# Mutating a nanobody against a DUF2513 domain-containing protein

The nanobody covered a mostly helical surface of its target, a DUF2513 domain-containing protein. One helical stretch presented leucines and a row of acidic side chains, while another contributed leucine, alanine and small polar residues, with a loop between the two.

Target sequence: MKLDHDYVRNLLLAYESSSNLRGPSENDFIELSKELNKTRDELVYTLNKLAEGNFVTSKITWGNDMPMWIQPGNLTFEGHKYLDNIRDPEVWKKTKKTTSKFASVSLDIISSVAAKVIVSSLNLG

Starting nanobody: DVQLQASGGGSVQAGGSLRLSCVASQNLSSFFLMGWYRQVPGSQRERVALIFHRNAIYAGSVEGRFTISRDNAKNSIYLQMNNLKPEDSAVYYCRATDGGDYWGQGTQVTVSS

Predicted complex (target, then binder):
């Protein structure tokens, strides 16, 4: 599987918007994922990668080599930093348009492009 | 036992605007995910817009023209539809989920060229 950057953004937005200090529930993420045409396996994969990258504190509890329980956790400082660059819908739209010229780009590149879009919008160069 | 009542449909000329409303029988704050869907006879129901908290996701065909919003005090979600096109003609349904799946009855939107 590869990371879907739109899916990542929507998961991070769900973390940020939660009034629950522990973040959204497992069921909230499953329901959001269904609407985004993502399976439970794709959710688990994505949350694991975000946790490996230190964007979120999620944990997966495994049983019989299958994910039994998803602890969503919260955004880390690094997760907030990434989301700060890509949160705004107009920034995100332009960032996707700019990076769509390539088959895939890293989260670091997306964040850098988003930062440049923001700076250009402020007319600071 | 959640009841959703959709309204605000009607007939408009292309380029016109409509605002759909969906009123819930219980407090909307209990729902994580809500949205608007539409269906043309003989086709699958398609997602038009989703809202979770203050974040919205739109179908590409309506992005920039439609705006979903939520008013918890009125137990309502809305869909503001601007610059309507004939291909937007459909029955529009509101949906909410909290582990159960709840649908409104639908409201007809007809856009003439």
């Amino acid at each position: 599987m590869k990371l879907d950057h739109d899916y990542v953004r929507n998961l991070l937005l769900a973390y940020e918007s939660s009034s629950n200090l522990r973040g959204p529930s497992e069921n909230d993420f499953i329901e959001l994922s269904k609407e985004l045409n993502k399976t439970r396996d794709e959710l688990v994969y994505t949350l694991n990668k975000l946790a490996e990258g230190n964007f979120v504190t999620s944990k997966i509890t495994w049983g019989n080599d299958m994910p039994m329980w998803i602890q969503p956790g919260n955004l880390t400082f690094e997760g907030h930093k990434y989301l700060d660059n890509i949160r705004d819908p107009e920034v995100w739209k332009k960032t996707k348009k700019t990076t769509s010229k390539f088959a895939s780009v890293s989260l670091d590149i997306i964040s850098s492009v988003a930062a440049k879009v923001i700076v250009s919008s402020l007319n600071l160069g | 036992d959640v009841q959703l009542q959709a309204s605000g449909g009607g007939s408009v000329q292309a380029g016109g605007s409509l605002r759909l409303s969906c009123v819930a029988s219980q407090n909307l704050s209990s729902f994580f995910l809500m949205g608007w869907y539409r269906q043309v006879p003989g086709s699958q129901r398609e997602r038009v817009a989703l809202i979770f908290h203050r974040n919205a996701i739109y179908a590409g065909s309506v992005e920039g023209r439609f705006t979903i919003s939520r008013d918890n005090a009125k137990n309502s979600i809305y869909l503001q539809m601007n610059n309507l096109k004939p291909e937007d003609s459909a029955v529009y349904y509101c949906r909410a989920t909290d582990g159960g799946d709840y649908w409104g009855q639908g409201t007809q939107v007809t856009v003439s060229s």

All structures and changes in binding described here came from computation, not experiment. Each mutant was built on and compared with the baseline, meaning the best design up to that point, which at first was the starting nanobody.

## R95Y

Incorporating R95Y was predicted to reduce affinity sharply. In the nanobody's CDR3, R95 had formed salt bridges with target E31 and E35, whereas the mutant could not be placed reliably on the target. Tyrosine carries no positive charge, so losing those pairings probably contributed.

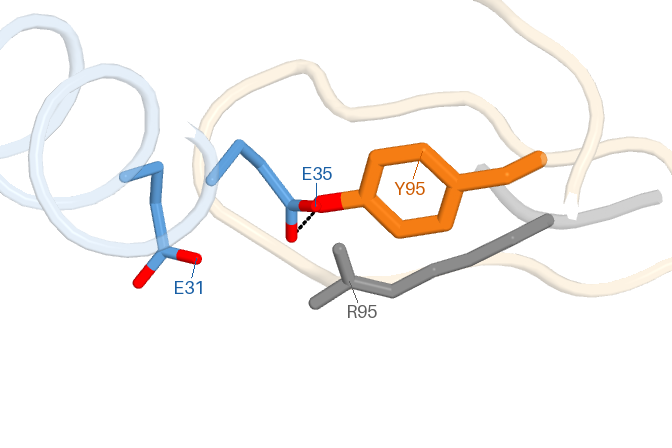
R95Y beside target E31 and E35, with the old side chain in gray, the new one in orange and target residues in blue. Only one of the repeated predictions is pictured each time, with dashes for its possible hydrogen bonds; some don't hold up in repeat predictions, and the text doesn't count them.

## F32W/L50E

The expectation for F32W/L50E was much weaker binding. Nanobody F32, in CDR1, had rested against target D28, and L50, in CDR2, against target E35. No dependable complex emerged. A glutamate beside E35 could have been repelled and tryptophan could have been too bulky, but this mutant did not separate the two effects.

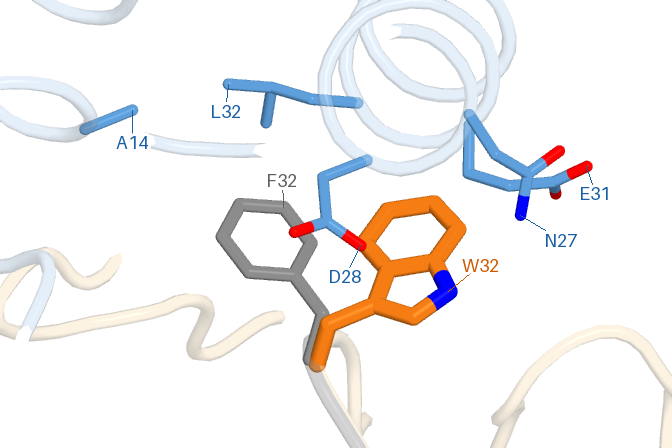
F32W overlaid on the baseline pose, with target A14, N27, D28, E31 and L32.

## L50Q

For the L50Q mutant, computed affinity held roughly steady. Glutamine lay against target E35 as leucine had, suggesting that a neutral polar side chain was acceptable there. Nanobody R47 gained a salt bridge to target E35 and a hydrogen bond to N37, while nanobody I57 lost contact with target N10. The mutation was not kept.

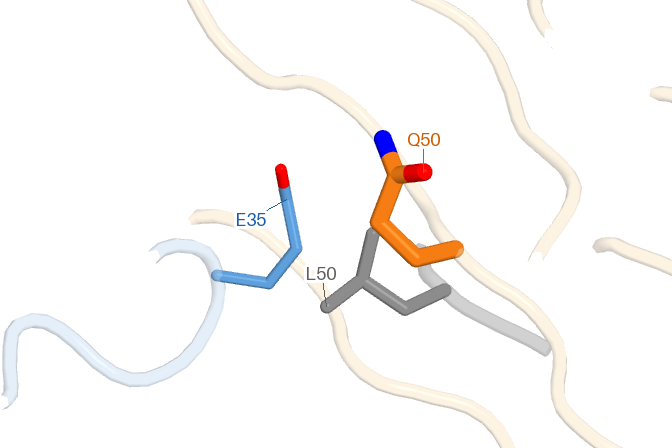
L50Q next to target E35.

## F32V

Introducing F32V was predicted to cut affinity severely. Valine replaced the CDR1 ring that had touched target D28, and the binding arrangement became uncertain. The short, branched side chain may have been unable to cover the same surface.

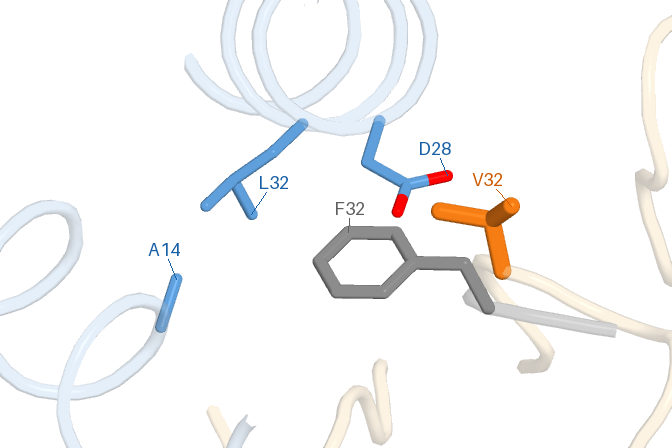
F32V superimposed on the baseline pose, near target A14, D28 and L32.

## N55H/I57L

The calculations suggested that N55H/I57L left binding about unchanged. In CDR2, histidine kept the contact with target L13 but lacked asparagine's hydrogen bond to S17. Leucine touched target N10 but no longer L36, and nanobody F32 picked up target A14. These shifts brought no clear advantage, so the baseline stayed.

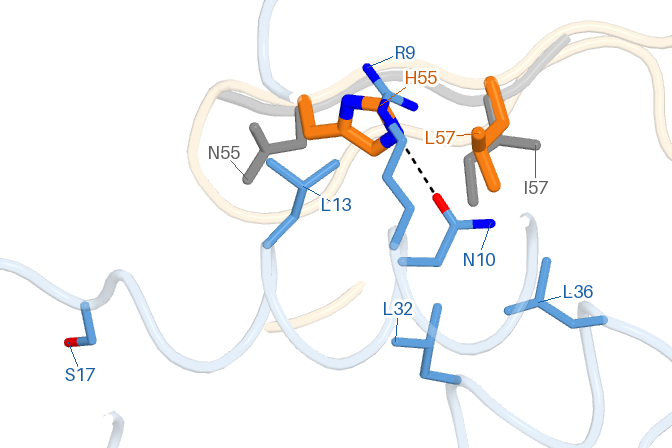
N55H/I57L among target R9, N10, L13, S17, L32 and L36.

## F32W

With F32W alone, modelled affinity declined steeply. Where phenylalanine had met target D28, tryptophan gave no trustworthy placement. An aromatic ring was apparently not enough, perhaps because the larger one fitted poorly. This mutation could have accounted for the F32W/L50E result by itself, leaving the effect of L50E unknown.

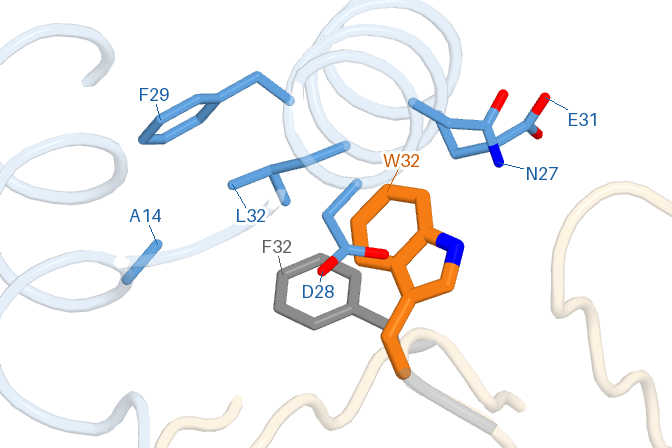
F32W overlaid on the baseline pose, with target A14, N27, D28, F29, E31 and L32.

## F32D/T97I

Incorporating F32D/T97I was expected to lower affinity greatly. Nanobody F32 had contacted target D28, while T97, in CDR3, had only grazed target E31. The mutant had no well-defined binding mode. Placing aspartate near an acidic helix was a plausible cause, although neither mutation was tested alone.

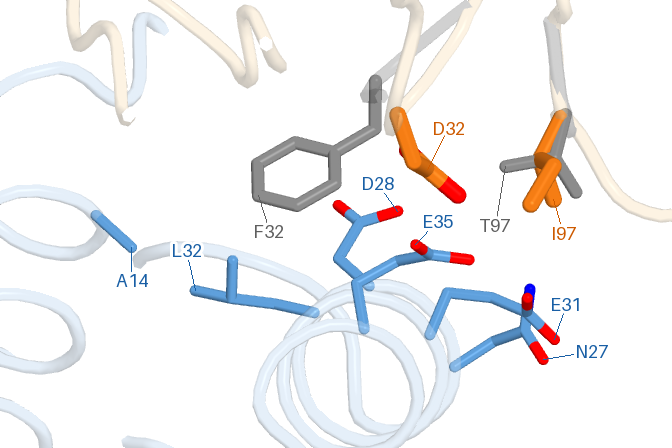
F32D/T97I superimposed on the baseline pose, with target A14, N27, D28, E31, L32 and E35.

## L33D

The prediction was that L33D weakened binding drastically. This CDR1 leucine had lain across target E31, L32 and E35, and no reliable complex was obtained with aspartate. The mutation presumably both removed nonpolar packing and set a negative charge between two glutamates.

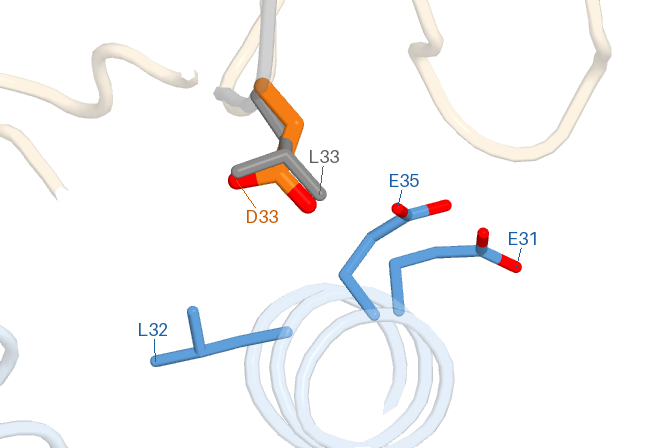
L33D overlaid on the baseline pose, facing target E31, L32 and E35.

## L33Y/T97I

For the L33Y/T97I mutant, predicted affinity declined. Both original residues had bordered target E31, with nanobody L33 also reaching target L32 and E35. The new side chains could not be positioned with confidence, so the contacts did not reveal which mutation was responsible.

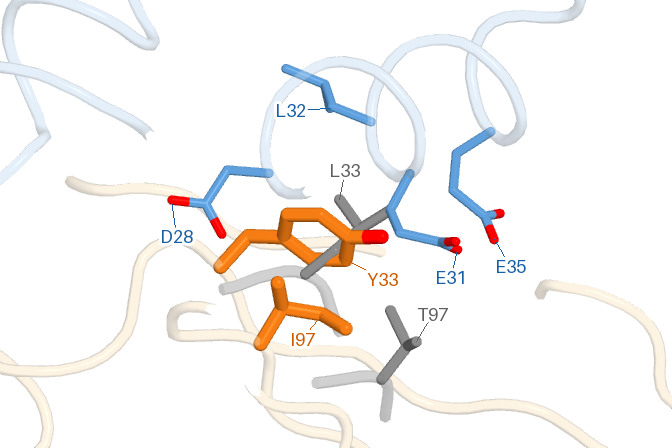
L33Y/T97I near target D28, E31, L32 and E35.

## L50R/I57G

Combining L50R and I57G reduced computed affinity by a wide margin. The original CDR2 residues had leaned on target E35 and L36, respectively, and the mutant's placement was unresolved. Arginine might in principle pair with E35, but any such benefit could have been outweighed by its bulk or by glycine's lost packing and added flexibility.

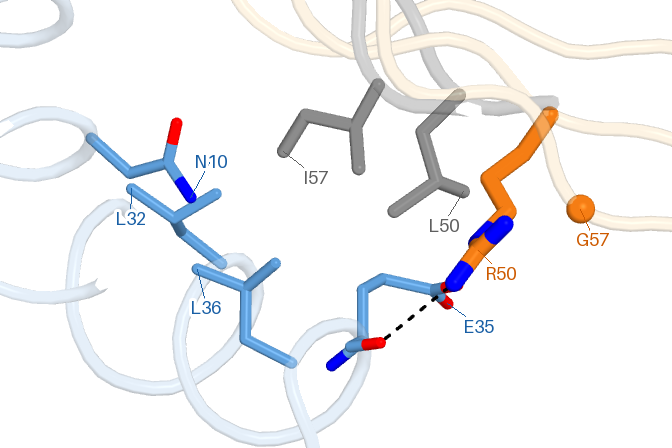
L50R/I57G with target N10, L32, E35 and L36.

## F52Y/T97Q

F52Y/T97Q was expected to weaken binding. In CDR2, F52 had occupied a nonpolar patch made of target L13, A14 and L32, while nanobody T97 had hardly reached the target. No convincing bound structure resulted. Burying a tyrosine hydroxyl in that patch may have been costly, though T97Q could also have contributed.

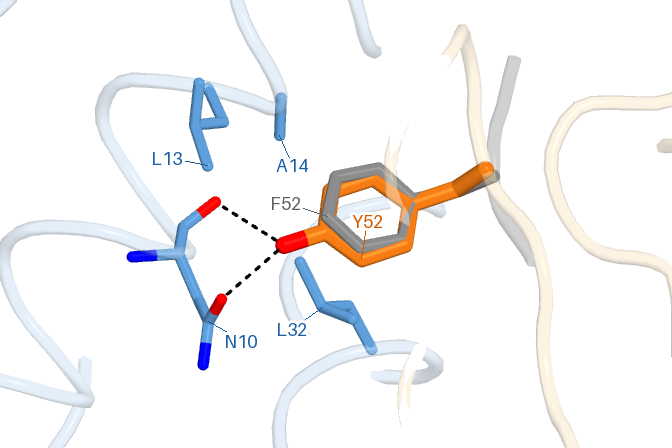
F52Y beside target N10, L13, A14 and L32.

## N55Y/I57M

For N55Y/I57M, modelled affinity fell sharply. Nanobody N55 had touched target L13 and hydrogen-bonded to S17, and nanobody I57 had met target N10 and L36. The new contacts could not be established. Because N55H/I57L had lost the same hydrogen bond without a clear penalty, the size or shape of these replacements seemed a likelier cause.

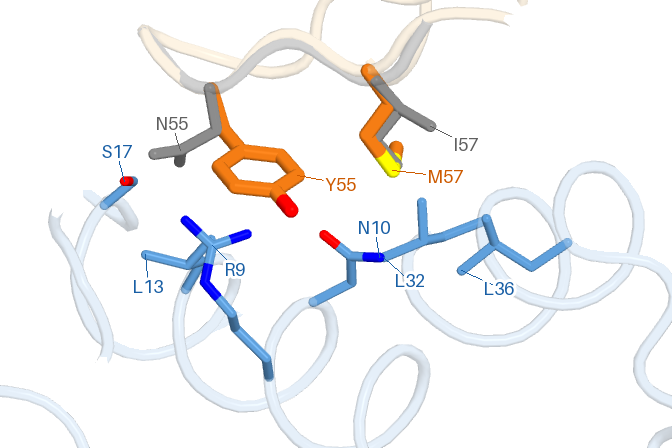
N55Y/I57M superimposed on the baseline pose, with target R9, N10, L13, S17, L32 and L36.

## T97Y

Incorporating T97Y was predicted to boost affinity. Threonine had merely brushed target E31, whereas tyrosine packed against both D28 and E31. Its longer ring probably filled a gap between CDR3 and the helix, with a hydroxyl suited to the polar surroundings.

Elsewhere, nanobody F32 gained contacts with target A14 and P24, and nanobody R47 formed a salt bridge with target E35, although I57 in CDR2 lost target N10. The T97Y mutant became the baseline.

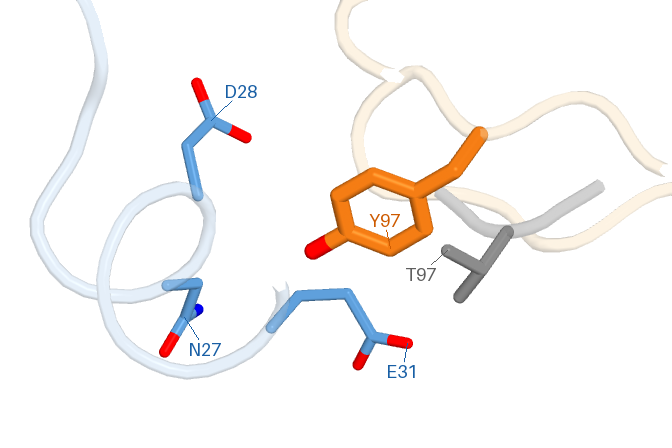
T97Y alongside target N27, D28 and E31.

## F31I/F32L

On the T97Y baseline, the calculations indicated that F31I/F32L greatly weakened binding. Nanobody position 31 made no lasting target contact before or after. Nanobody F32, however, had spanned target A14, P24, D28 and L32, of which leucine retained only D28. Packing was also lost between nanobody Y37 and target E35, and between nanobody N55 and target L13. The contacts pointed toward F32L, but an indirect effect of F31I on CDR1 remained possible.

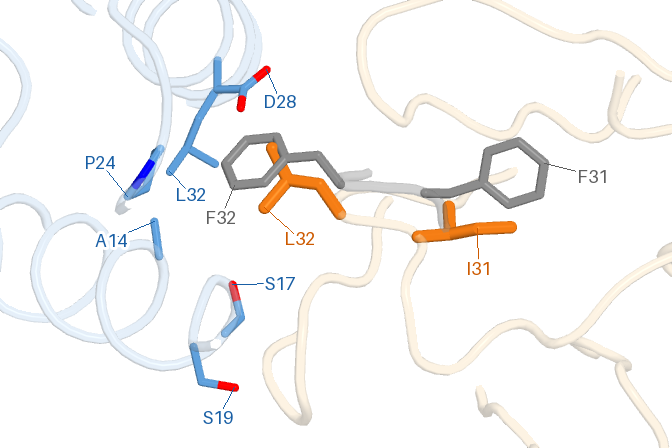
F31I/F32L with target A14, S17, S19, P24, D28 and L32.

## I57V

For the I57V mutant, predicted affinity stayed about level. Valine, one carbon smaller than isoleucine, preserved the contact with target L36, so the extra carbon appeared to add little. The baseline still carried only T97Y.

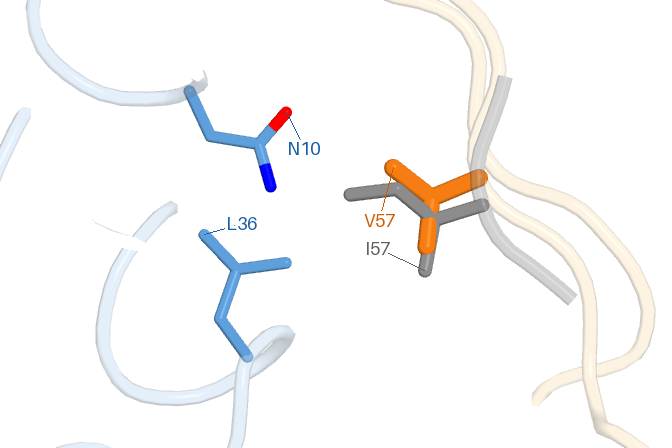
I57V near target N10 and L36.

## S29D/L33K

Adding S29D/L33K lowered modelled affinity markedly. Nanobody S29 had just reached target S19, and aspartate made no persistent contact. Lysine at position 33 formed salt bridges with target E31 and E35 but gave up leucine's packing against target L32. The new charge pairs may not have repaid the lost nonpolar contact and the cost of shielding lysine from water, although the role of S29D was not isolated.

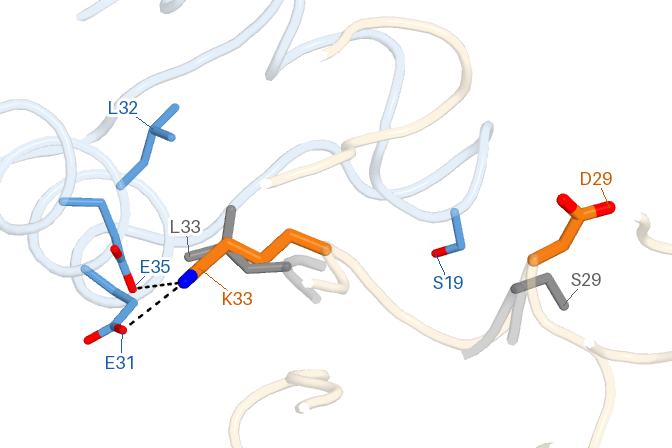
S29D/L33K with target S19, E31, L32 and E35.

## F32N

The forecast for F32N was far weaker binding. Phenylalanine had bridged target A14, P24, D28 and L32, and asparagine yielded no credible bound arrangement. A small polar amide was probably a poor match for this largely nonpolar site, where even valine and tryptophan had fared badly.

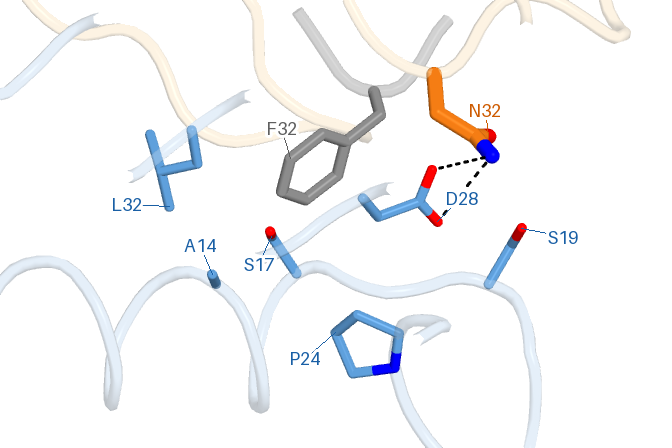
F32N among target A14, S17, S19, P24, D28 and L32.

## S30N/R95Q

For S30N/R95Q, computed affinity dropped. Nanobody position 30 had no stable target contact with either residue. Glutamine at position 95 lost both salt bridges to target E31 and E35 without replacing them, and nanobody Y37 stopped packing against E35. Together with R95Y, this suggested that the positive charge mattered, though S30N could not be excluded.

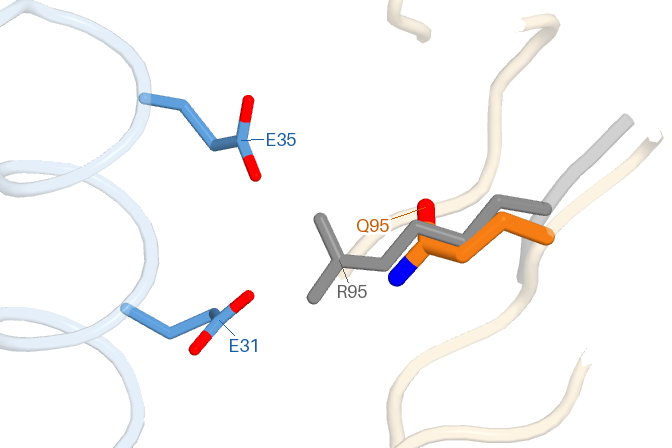
R95Q opposite target E31 and E35.

## L33F/I57V

Incorporating L33F/I57V was predicted to raise affinity. Phenylalanine kept leucine's contacts with target E31 and L32 and also reached E35, while valine stayed against target L36. Nanobody F32 and H53 gained backbone hydrogen bonds to target S17, and F32 also met target S18. The salt bridge between nanobody R47 and target E35 was lost.

Since I57V alone had made little difference on the same baseline, L33F most likely supplied the gain, perhaps by laying a broader nonpolar face along the helix. The similar tyrosine had fared worse, but it carried a hydroxyl and came with T97I on the earlier baseline. Both L33F and I57V were kept.

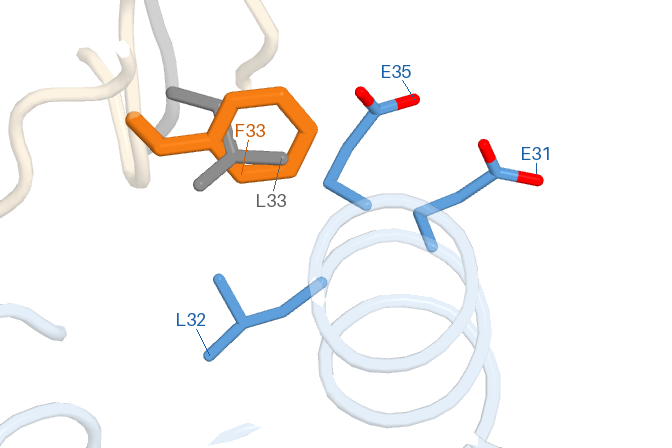
L33F against target E31, L32 and E35.

## L33F/I57V/T97Y

The best design overall carried L33F/I57V/T97Y. It was predicted to bind far better than the starting nanobody, although confidence in its modelled interface was only moderate.

Final nanobody: DVQLQASGGGSVQAGGSLRLSCVASQNLSSFFFMGWYRQVPGSQRERVALIFHRNAVYAGSVEGRFTISRDNAKNSIYLQMNNLKPEDSAVYYCRAYDGGDYWGQGTQVTVSS

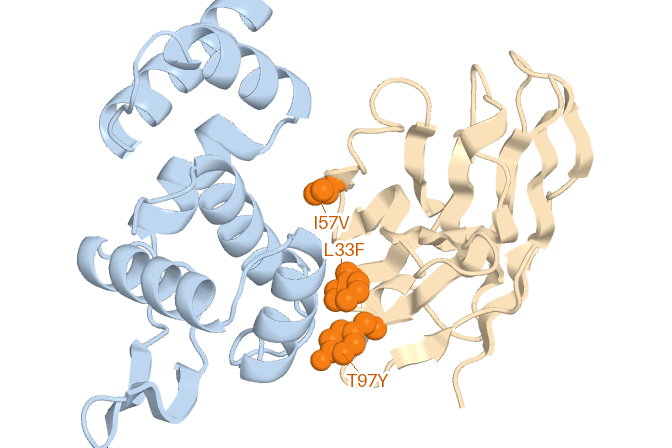
The whole final complex, with the target in pale blue, the nanobody in pale orange and the L33F, I57V and T97Y side chains as orange spheres.

## What the predictions favored

The predictions favored three nanobody phenylalanines gathered around target L32. F32 also reached target A14, S17, S18, P24 and D28, F33 lay along target E31 and E35, and F52 covered target N10, L13 and A14. The evidence was strongest at nanobody position 32, where every mutant with a replacement fared much worse.

The target's acidic row was best matched by arginine and tyrosine. Nanobody R95 paired with target E31 and E35, Y97 packed against target D28 and E31 while hydrogen-bonding to D28, and framework Y37 hydrogen-bonded to target E35. CDR2 allowed some latitude, accepting glutamine at 50, valine at 57, and histidine at 55 together with leucine at 57.

The changes to avoid, on these predictions, were replacing nanobody F32, removing the charge at 95, and putting a charge at 33. Evidence from paired mutations alone also cautioned against tyrosine at 52 or 55, arginine at 50, and glycine or methionine at 57. Although the surface was acidic, extra salt bridges did not ensure a predicted gain, and the favored design kept its arginine while extending aromatic packing along the helix.